The target is holo-[acyl-carrier-protein] synthase: MIVGIGIDIVELERIRSLLERSRKFPERILTPREKAQFGELPPARQAEFLAGRFAAKEAYAKALGTGIGRHLSFQDIEIVSDEHGKPSIAARRDGETVHLSISHSRDYAVAQVVIERLGPMTPADACHG

The starting antibody Fv, with VH and VL each numbered sequentially: VH: QVQLVQSGAEVKKPGASVKVSCKASGYTSTTYKMEWVRQAPRQGLEWMGEIHDIKGRTRLNQKFKDRVTMTRDTSTSTVYMELSSLRSEDTAVYYCARKEIKKRDFYWGQGTLVTVSS VL: DIVMTQTPLSLSVTPGQPASISCRSSQSDNRLDLLSVSYWYLHKPGQPPQLLIYEDDNRTSGVPDRFSGSGSGTDFTLKISRVEAEDVGVYYCMQDIDETSTFGGGTKVEIK

Backbone model:
Amino acid sequence: MIVGIGIDIVELERIRSLLERSRKFPERILTPREKAQFGELPPARQAEFLAGRFAAKEAYAKALGTGIGRHLSFQDIEIVSDEHGKPSIAARRDGETVHLSISHSRDYAVAQVVIERLGPMTPADACHG
Amino acid sequence: QVQLVQSGAEVKKPGASVKVSCKASGYTSTTYKMEWVRQAPRQGLEWMGEIHDIKGRTRLNQKFKDRVTMTRDTSTSTVYMELSSLRSEDTAVYYCARKEIKKRDFYWGQGTLVTVSS
Amino acid sequence: DIVMTQTPLSLSVTPGQPASISCRSSQSDNRLDLLSVSYWYLHKPGQPPQLLIYEDDNRTSGVPDRFSGSGSGTDFTLKISRVEAEDVGVYYCMQDIDETSTFGGGTKVEIK
């Protein structure tokens, strides 16, 4: 049963501009593991990677219904890659499966998140979320 | 070391325009960003905008959107800030500043006094 | 539009005592603005502003270690562990935000 959906789109040029202005920008979005992946990329690919991770974390926060802010930071969300480079969000809550897709064009990155629950929703699940 | 040298003080009538220049010397890099900041008498600092070397894009304070134009001449390492439709409240010292975070280069011009009076 | 609220408006400090200046930016719907960085300047009349702290917590070369910056998101703080006579002036925070940058209103620091 789908219990949440979120989508986010970001302009790559905004990400490139922020990268030029701030050394802190990647550190505030990326976890240590994601920053290691980021550091291995050529500069052009770094902007795409960062934009994709930003969009993915925003989309996840929207799917939860909270947004990024006081109760959920970019650092609380980690995107892992498999051996083929397919991204996924590490599971955060019991009984939920999180689906992630990231795409980009020359000018944009977009991410979509779908959250599924495999069993019936309980009052505890509704209050915990 | 980079030195930022601004054009001299100006006195203008209301409704006129002023164009302040800021020339970088002592460094030949063409990759830089210039910001403009002003301070009116007995007032705080006010960010006016910036012009970026890459693509020549600007970010402008919305307060000035229709009155300010920022341009550059990369062959002379000079940037310009033009403020039109001057008002008495535009009387201020105008500073240019270079901020390159990745290179940790932080420089300010000496300031240009612009006086708008009838 | 983002508004930077700087407190206090003025400080009168006995030499050797600590001082603390706070800045808070208004909330924005643009999530990239939550990732902005702050800068701290000291402005003495007749001189250009002096950059003390860049990107929240980094001291500019030549700035004494009694100056420190902290915070992130919308709340930023400058601390002076022991105020000295040369620290007199007006302190400004600035937030470098996605589409614009904004100065706080300033804090005048004096020695009593």

Every structure and binding effect described here is a computational prediction, not a measurement.

## Round 1: VL Asn30

Mutating VL asparagine 30 to valine, in CDR-L1, is predicted to be neutral. The asparagine hydrogen bonds to target Arg14, whereas valine, which has no polar group to offer, rests against target Gly69 and Arg70. Other contacts come and go, and the exchanges appear to cancel. The starting design remains the best design so far.

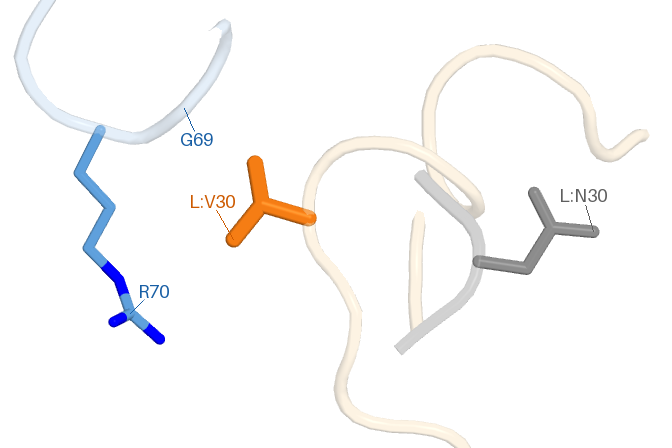
VL asparagine 30 to valine near target Gly69 and Arg70, with the old binder overlaid on the new pose, the old side chain gray, the new one orange and target residues blue. Dashes in these pictures mark polar contacts in a single prediction; the discussion ignores those that don't recur across predictions.

## Round 2: VH Glu50

Changing VH glutamate 50 to tyrosine, in CDR-H2, is predicted to be deleterious. The glutamate only grazes target Arg21, and the variant cannot be placed reliably on the target, so the contacts offer no explanation. Glu50 stays.

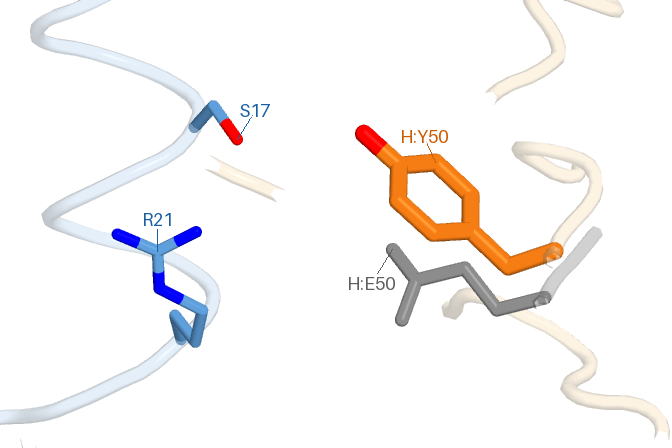
VH glutamate 50 to tyrosine, with target Ser17 and Arg21.

## Round 3: VL Arg31 and Leu34

Two CDR-L1 mutations, VL arginine 31 to tyrosine and leucine 34 to valine, are together predicted to be beneficial. Arg31 lies against target Glu58 and hydrogen bonds to the backbone of target Ile68. Tyrosine, with a hydroxyl on an aromatic ring, instead hydrogen bonds to that glutamate and packs against target Ile68 and Phe74.

Leu34 hardly reaches target Ile68, but valine settles against target Arg28, Ile29 and Phe74, and its backbone hydrogen bonds to the arginine. Better nonpolar packing is a plausible reason for the gain, although this round cannot divide the credit. Both mutations are carried forward.

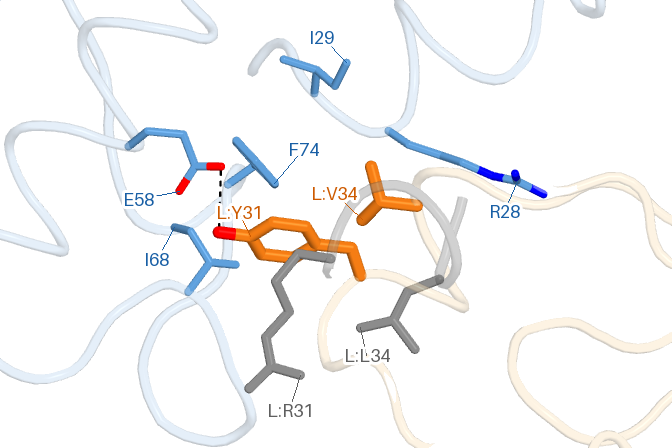
VL arginine 31 to tyrosine and leucine 34 to valine among target Arg28, Ile29, Glu58, Ile68 and Phe74, with the old binder overlaid on the new pose.

## Round 4: VL Tyr31 and Val37

Pairing VL tyrosine 31 to threonine with valine 37 to tyrosine is predicted to be strongly damaging. The short threonine gives up the hydrogen bond to target Glu58 and the packing against target Ile68 and Phe74. Further along CDR-L1, Val37 touches target Phe25; tyrosine keeps that contact, hydrogen bonds to the same residue's backbone and reaches target Ser22 and Arg28.

The loss at VL 31 may outweigh these additions, or the larger ring at VL 37 may carry its own cost. Neither mutation is kept.

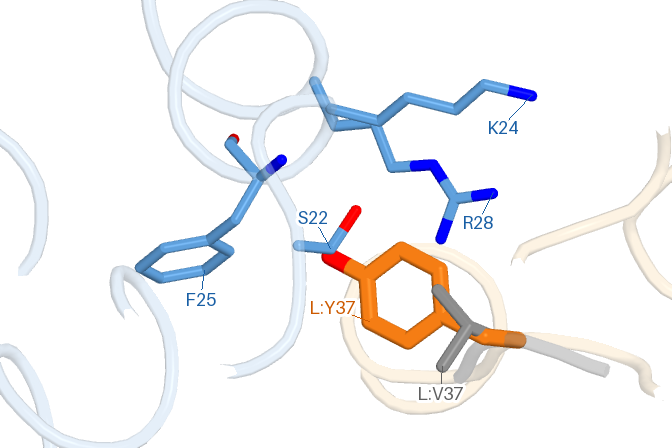
VL valine 37 to tyrosine, with target Ser22, Lys24, Phe25 and Arg28.

## Round 5: VL Asp57

In CDR-L2, VL aspartate 57 to tyrosine is predicted to be deleterious. The aspartate forms a salt bridge with target Lys24. Tyrosine still hydrogen bonds to the lysine and lies alongside it, but a neutral side chain probably cannot replace the attraction between opposite charges. The aspartate is retained.

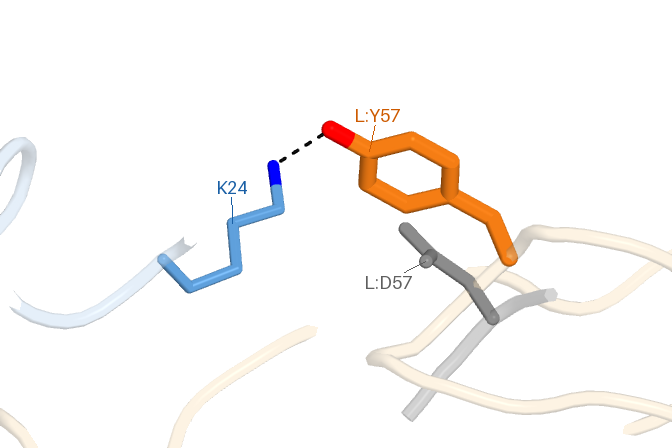
VL aspartate 57 to tyrosine, beside target Lys24.

## Round 6: VL Ile97

Mutating VL isoleucine 97 to phenylalanine, in CDR-L3, is predicted to be advantageous. Both residues make only glancing contact with target Arg21, and elsewhere VL Asp56 stops packing against target Lys24. These contacts do not account for the improvement. Phe97 joins the best design so far.

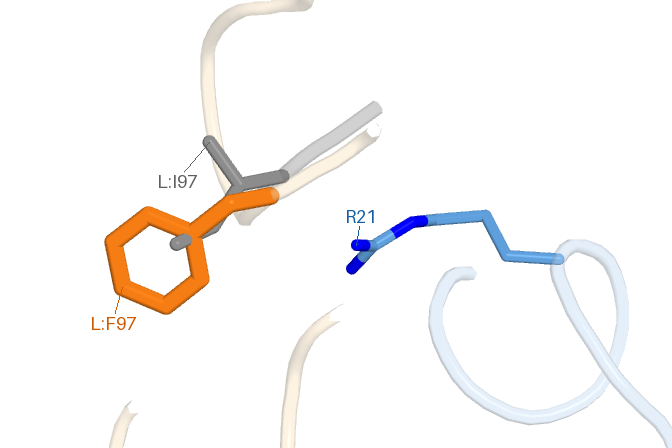
VL isoleucine 97 to phenylalanine, near target Arg21.

## Round 7: VL Val34

The mutation of VL valine 34 to methionine is predicted to be highly deleterious. Valine sits against target Arg28 and Phe74, with a backbone hydrogen bond to the arginine. Methionine loses all of this and merely brushes target Ile68 and Gly69. A long, flexible side chain seems a poor substitute for a compact one here, even though both are hydrophobic. Valine stays.

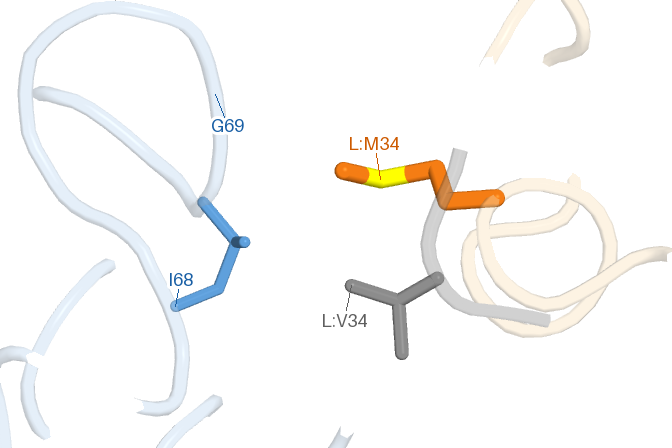
VL valine 34 to methionine near target Ile68 and Gly69, with the old binder overlaid on the new pose.

## Round 8: VL Asn30 and Ser36

Together, VL asparagine 30 to aspartate and serine 36 to leucine are predicted to be severely damaging. Asn30 rests on target Gly69, while the aspartate only skims target Ile68. At VL 36, the backbone hydrogen bond to target Arg28 survives, but neighboring VL Val37 loses contact with target Phe25. The new charge, the added bulk or both could be unsettling CDR-L1. The pair is dropped.

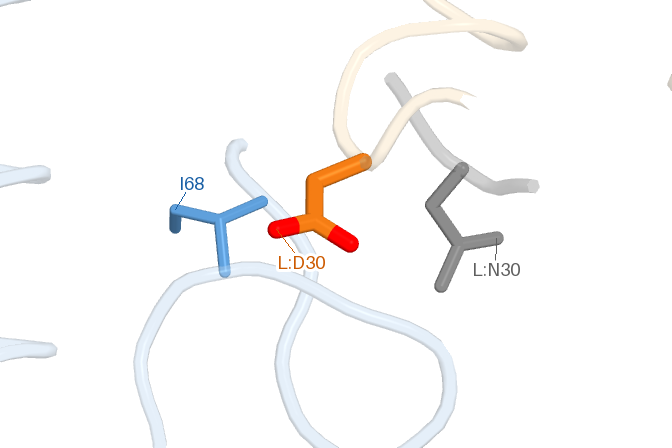
VL asparagine 30 to aspartate near target Ile68, with the old binder overlaid on the new pose.

## Round 9: VL Leu35

Changing VL leucine 35 to glutamine is predicted to be strongly deleterious. This CDR-L1 leucine nestles against target Leu18 and Phe54, and its backbone hydrogen bonds to target Arg21. Glutamine bonds to target Arg28 instead, and the binder shifts, costing VL Tyr31 its hydrogen bond to target Glu58 and its packing against target Ile68.

The likely lesson is that leucine anchors the loop on a hydrophobic patch that suits a polar amide poorly. Leu35 is kept.

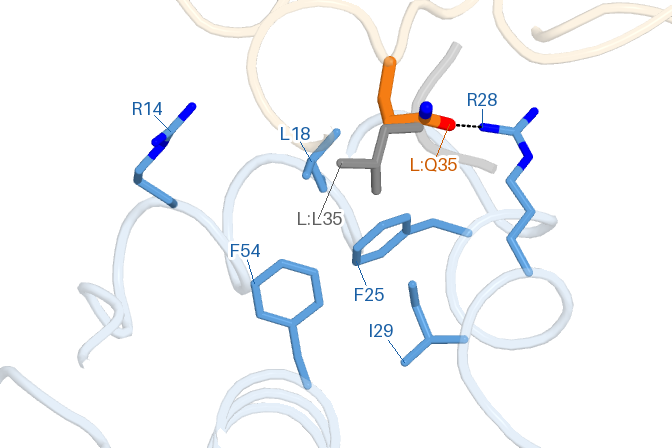
VL leucine 35 to glutamine, with target Arg14, Leu18, Phe25, Arg28, Ile29 and Phe54.

## Round 10: VL Val34

Reverting VL valine 34 to leucine, the starting residue, is predicted to be very damaging. Leucine preserves the backbone hydrogen bond to target Arg28 and the contact with target Phe74, but no longer packs against the arginine. That is a modest visible change for so large an effect.

Because this round isolates one of the round 3 mutations, it shows that valine matters to the prediction in the current design, perhaps because its short, beta-branched shape fits more closely. Val34 remains.

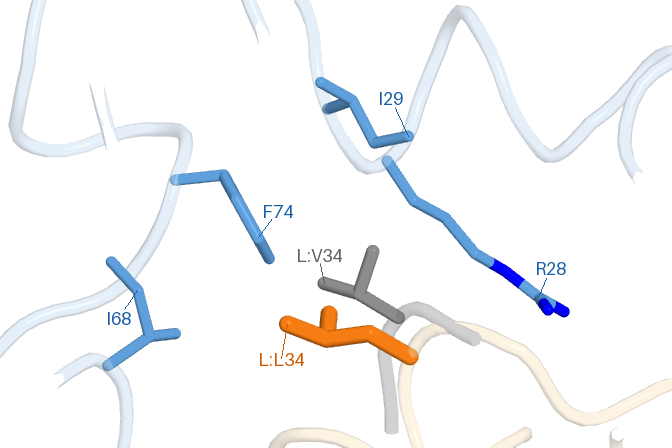
VL valine 34 to leucine, with target Arg28, Ile29, Ile68 and Phe74.

## Round 11: VL Ser36

On its own, VL serine 36 to methionine is predicted to be highly deleterious. The backbone hydrogen bond to target Arg28 persists and no other contact changes, leaving the cause unclear. A need for a small or polar residue in this part of the loop would fit both this result and the leucine variant of round 8. Serine stays.

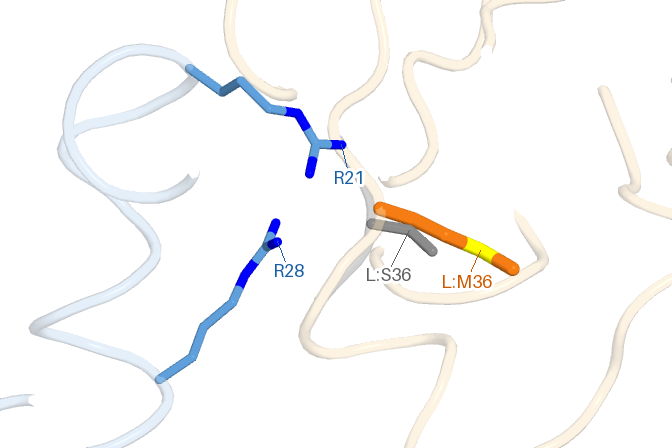
VL serine 36 to methionine, with target Arg21 and Arg28.

## Round 12: VL Val34 and Tyr39

Combining VL valine 34 to phenylalanine with tyrosine 39 to tryptophan, both in CDR-L1, is predicted to be severely damaging. Beforehand, the valine packs against target Arg28 and Phe74, and the tyrosine scarcely meets target Arg21. The variant has no dependable pose to compare. Extra bulk at VL 34 would be consistent with rounds 7 and 10, but the tryptophan may contribute too. Neither is adopted.

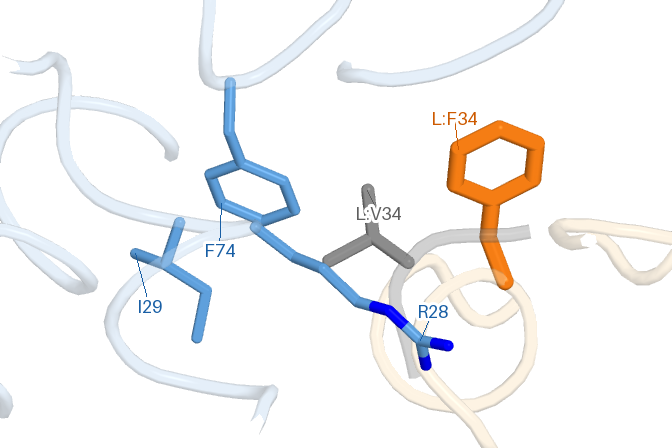
VL valine 34 to phenylalanine near target Arg28, Ile29 and Phe74, with the variant overlaid on the earlier design's pose.

## Round 13: VL Asp96

In CDR-L3, VL aspartate 96 to serine is predicted to be deleterious. The aspartate makes a salt bridge with target Arg21, which the shorter, uncharged serine hardly reaches. VH Ile101 also loses contact with target Glu20. The missing charge pair is the simplest explanation, and Asp96 is retained.

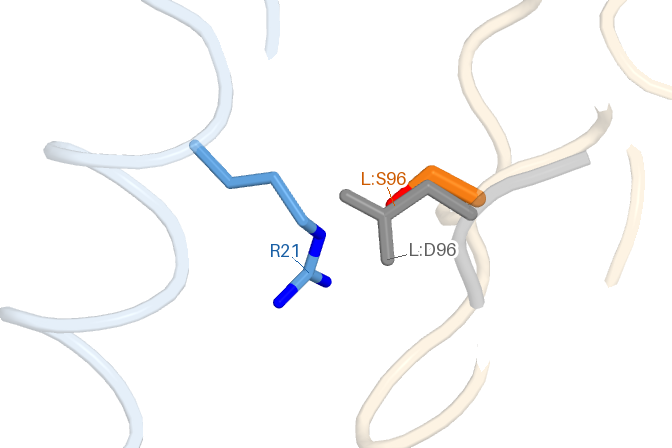
VL aspartate 96 to serine, beside target Arg21.

## Round 14: VH Met34

Mutating VH methionine 34 to threonine, in CDR-H1, is predicted to be beneficial. Neither residue makes lasting contact with the target. In the variant, however, neighboring VH Lys33 packs against target Glu20 and forms a salt bridge with it, and VH Lys55 pairs with the same glutamate. The effect is probably indirect, with threonine changing how the loops present these lysines. Thr34 enters the best design so far.

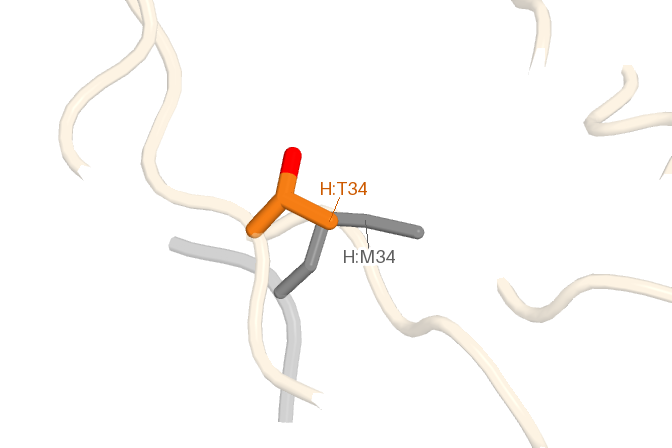
VH methionine 34 to threonine, with no target residue close enough to be drawn.

## Round 15: VH Arg57

Changing VH arginine 57 to isoleucine, in CDR-H2, is predicted to be damaging. The arginine lies against target Glu13 and forms a salt bridge with it, whereas isoleucine finds no consistent partner. VH Lys33 also stops packing against target Glu20. This acidic stretch of helix appears to favor a long, positive side chain, and the arginine stays.

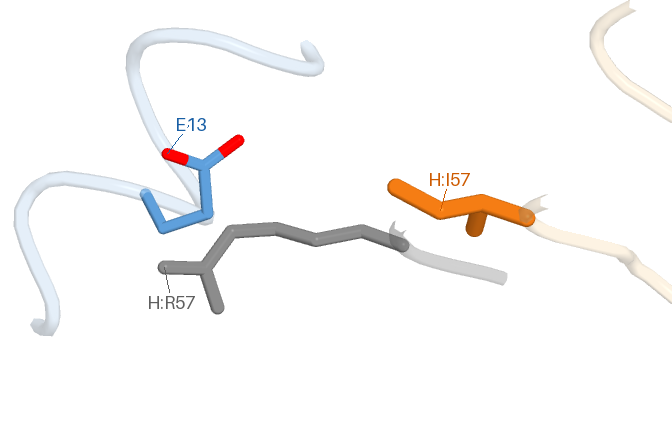
VH arginine 57 to isoleucine, near target Glu13.

## Round 16: VL Asp57

The mutation of VL aspartate 57 to phenylalanine is predicted to be strongly deleterious. It removes the charge that pairs with target Lys24, and the new pose is too uncertain to interpret. Chemistry suggests why it fares worse than tyrosine did in round 5: phenylalanine lacks even a hydroxyl to hydrogen bond with the lysine. Asp57 is kept.

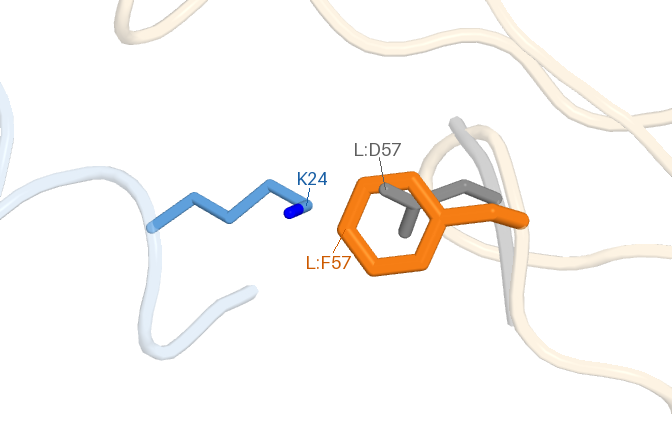
VL aspartate 57 to phenylalanine near target Lys24, with the variant overlaid on the earlier design's pose.

## Round 17: VL Asp56

In CDR-L2, VL aspartate 56 to glutamine is predicted to be damaging. The aspartate packs against target Lys24 and forms a salt bridge with target Arg28; neutral glutamine makes only faint contact with the arginine. VL Tyr31 also loses its hold on target Glu58. New contacts from VL Asp29 and Asn30 to target Gly69 apparently fail to compensate, and the mutation is discarded.

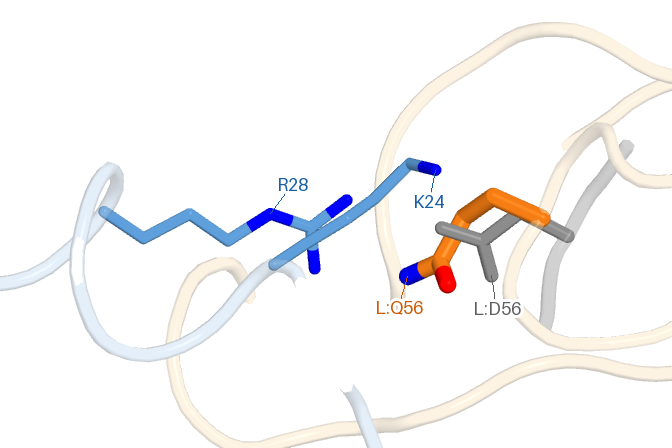
VL aspartate 56 to glutamine, with target Lys24 and Arg28.

## What the predictions favor

The best design overall comes from round 14 and is predicted to bind far better than the start. It carries VL arginine 31 to tyrosine, leucine 34 to valine and isoleucine 97 to phenylalanine, plus VH methionine 34 to threonine, and its interface is modelled with confidence.

Its sequence: VH: QVQLVQSGAEVKKPGASVKVSCKASGYTSTTYKTEWVRQAPRQGLEWMGEIHDIKGRTRLNQKFKDRVTMTRDTSTSTVYMELSSLRSEDTAVYYCARKEIKKRDFYWGQGTLVTVSS VL: DIVMTQTPLSLSVTPGQPASISCRSSQSDNYLDVLSVSYWYLHKPGQPPQLLIYEDDNRTSGVPDRFSGSGSGTDFTLKISRVEAEDVGVYYCMQDFDETSTFGGGTKVEIK

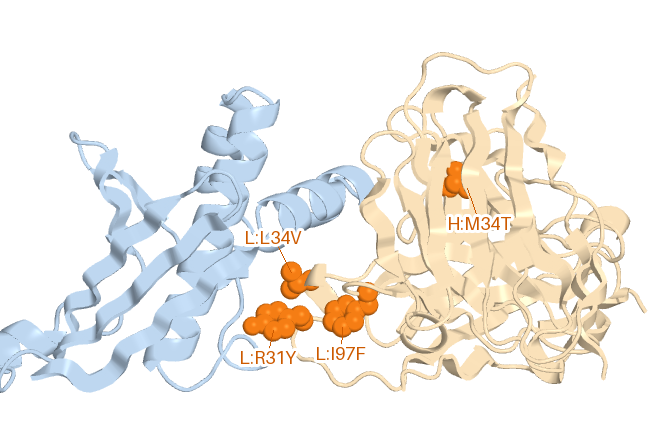
The whole final complex, with the target pale blue, the binder pale orange and side chains that differ from the start as orange spheres.

The predictions favor a closely fitted CDR-L1 on the target's hydrophobic surface. VL 35 needs a nonpolar side chain such as leucine against target Leu18 and Phe54. VL 34 prefers compact valine beside target Phe74, and VL 36 does best as serine, with both backbones hydrogen bonding to target Arg28. VL Tyr31 suits the mixed polar and nonpolar surface of target Glu58, Ile68 and Phe74, although its contribution is never isolated.

Around that loop, the predictions favor complementary charges. VL Asp56, Asp57 and Asp96 pair with target Arg28, Lys24 and Arg21, respectively, while VH Lys33, Lys55 and Arg57 meet the acidic patch formed by target Glu13 and Glu20. VH Thr34 and VL Phe97 are also favored despite little or no direct contact, so positions just outside the interface deserve attention.

The changes to avoid, according to these predictions, are larger side chains at VL 34 or 36, a polar replacement for VL Leu35, and neutral replacements for the three VL aspartates or VH Arg57.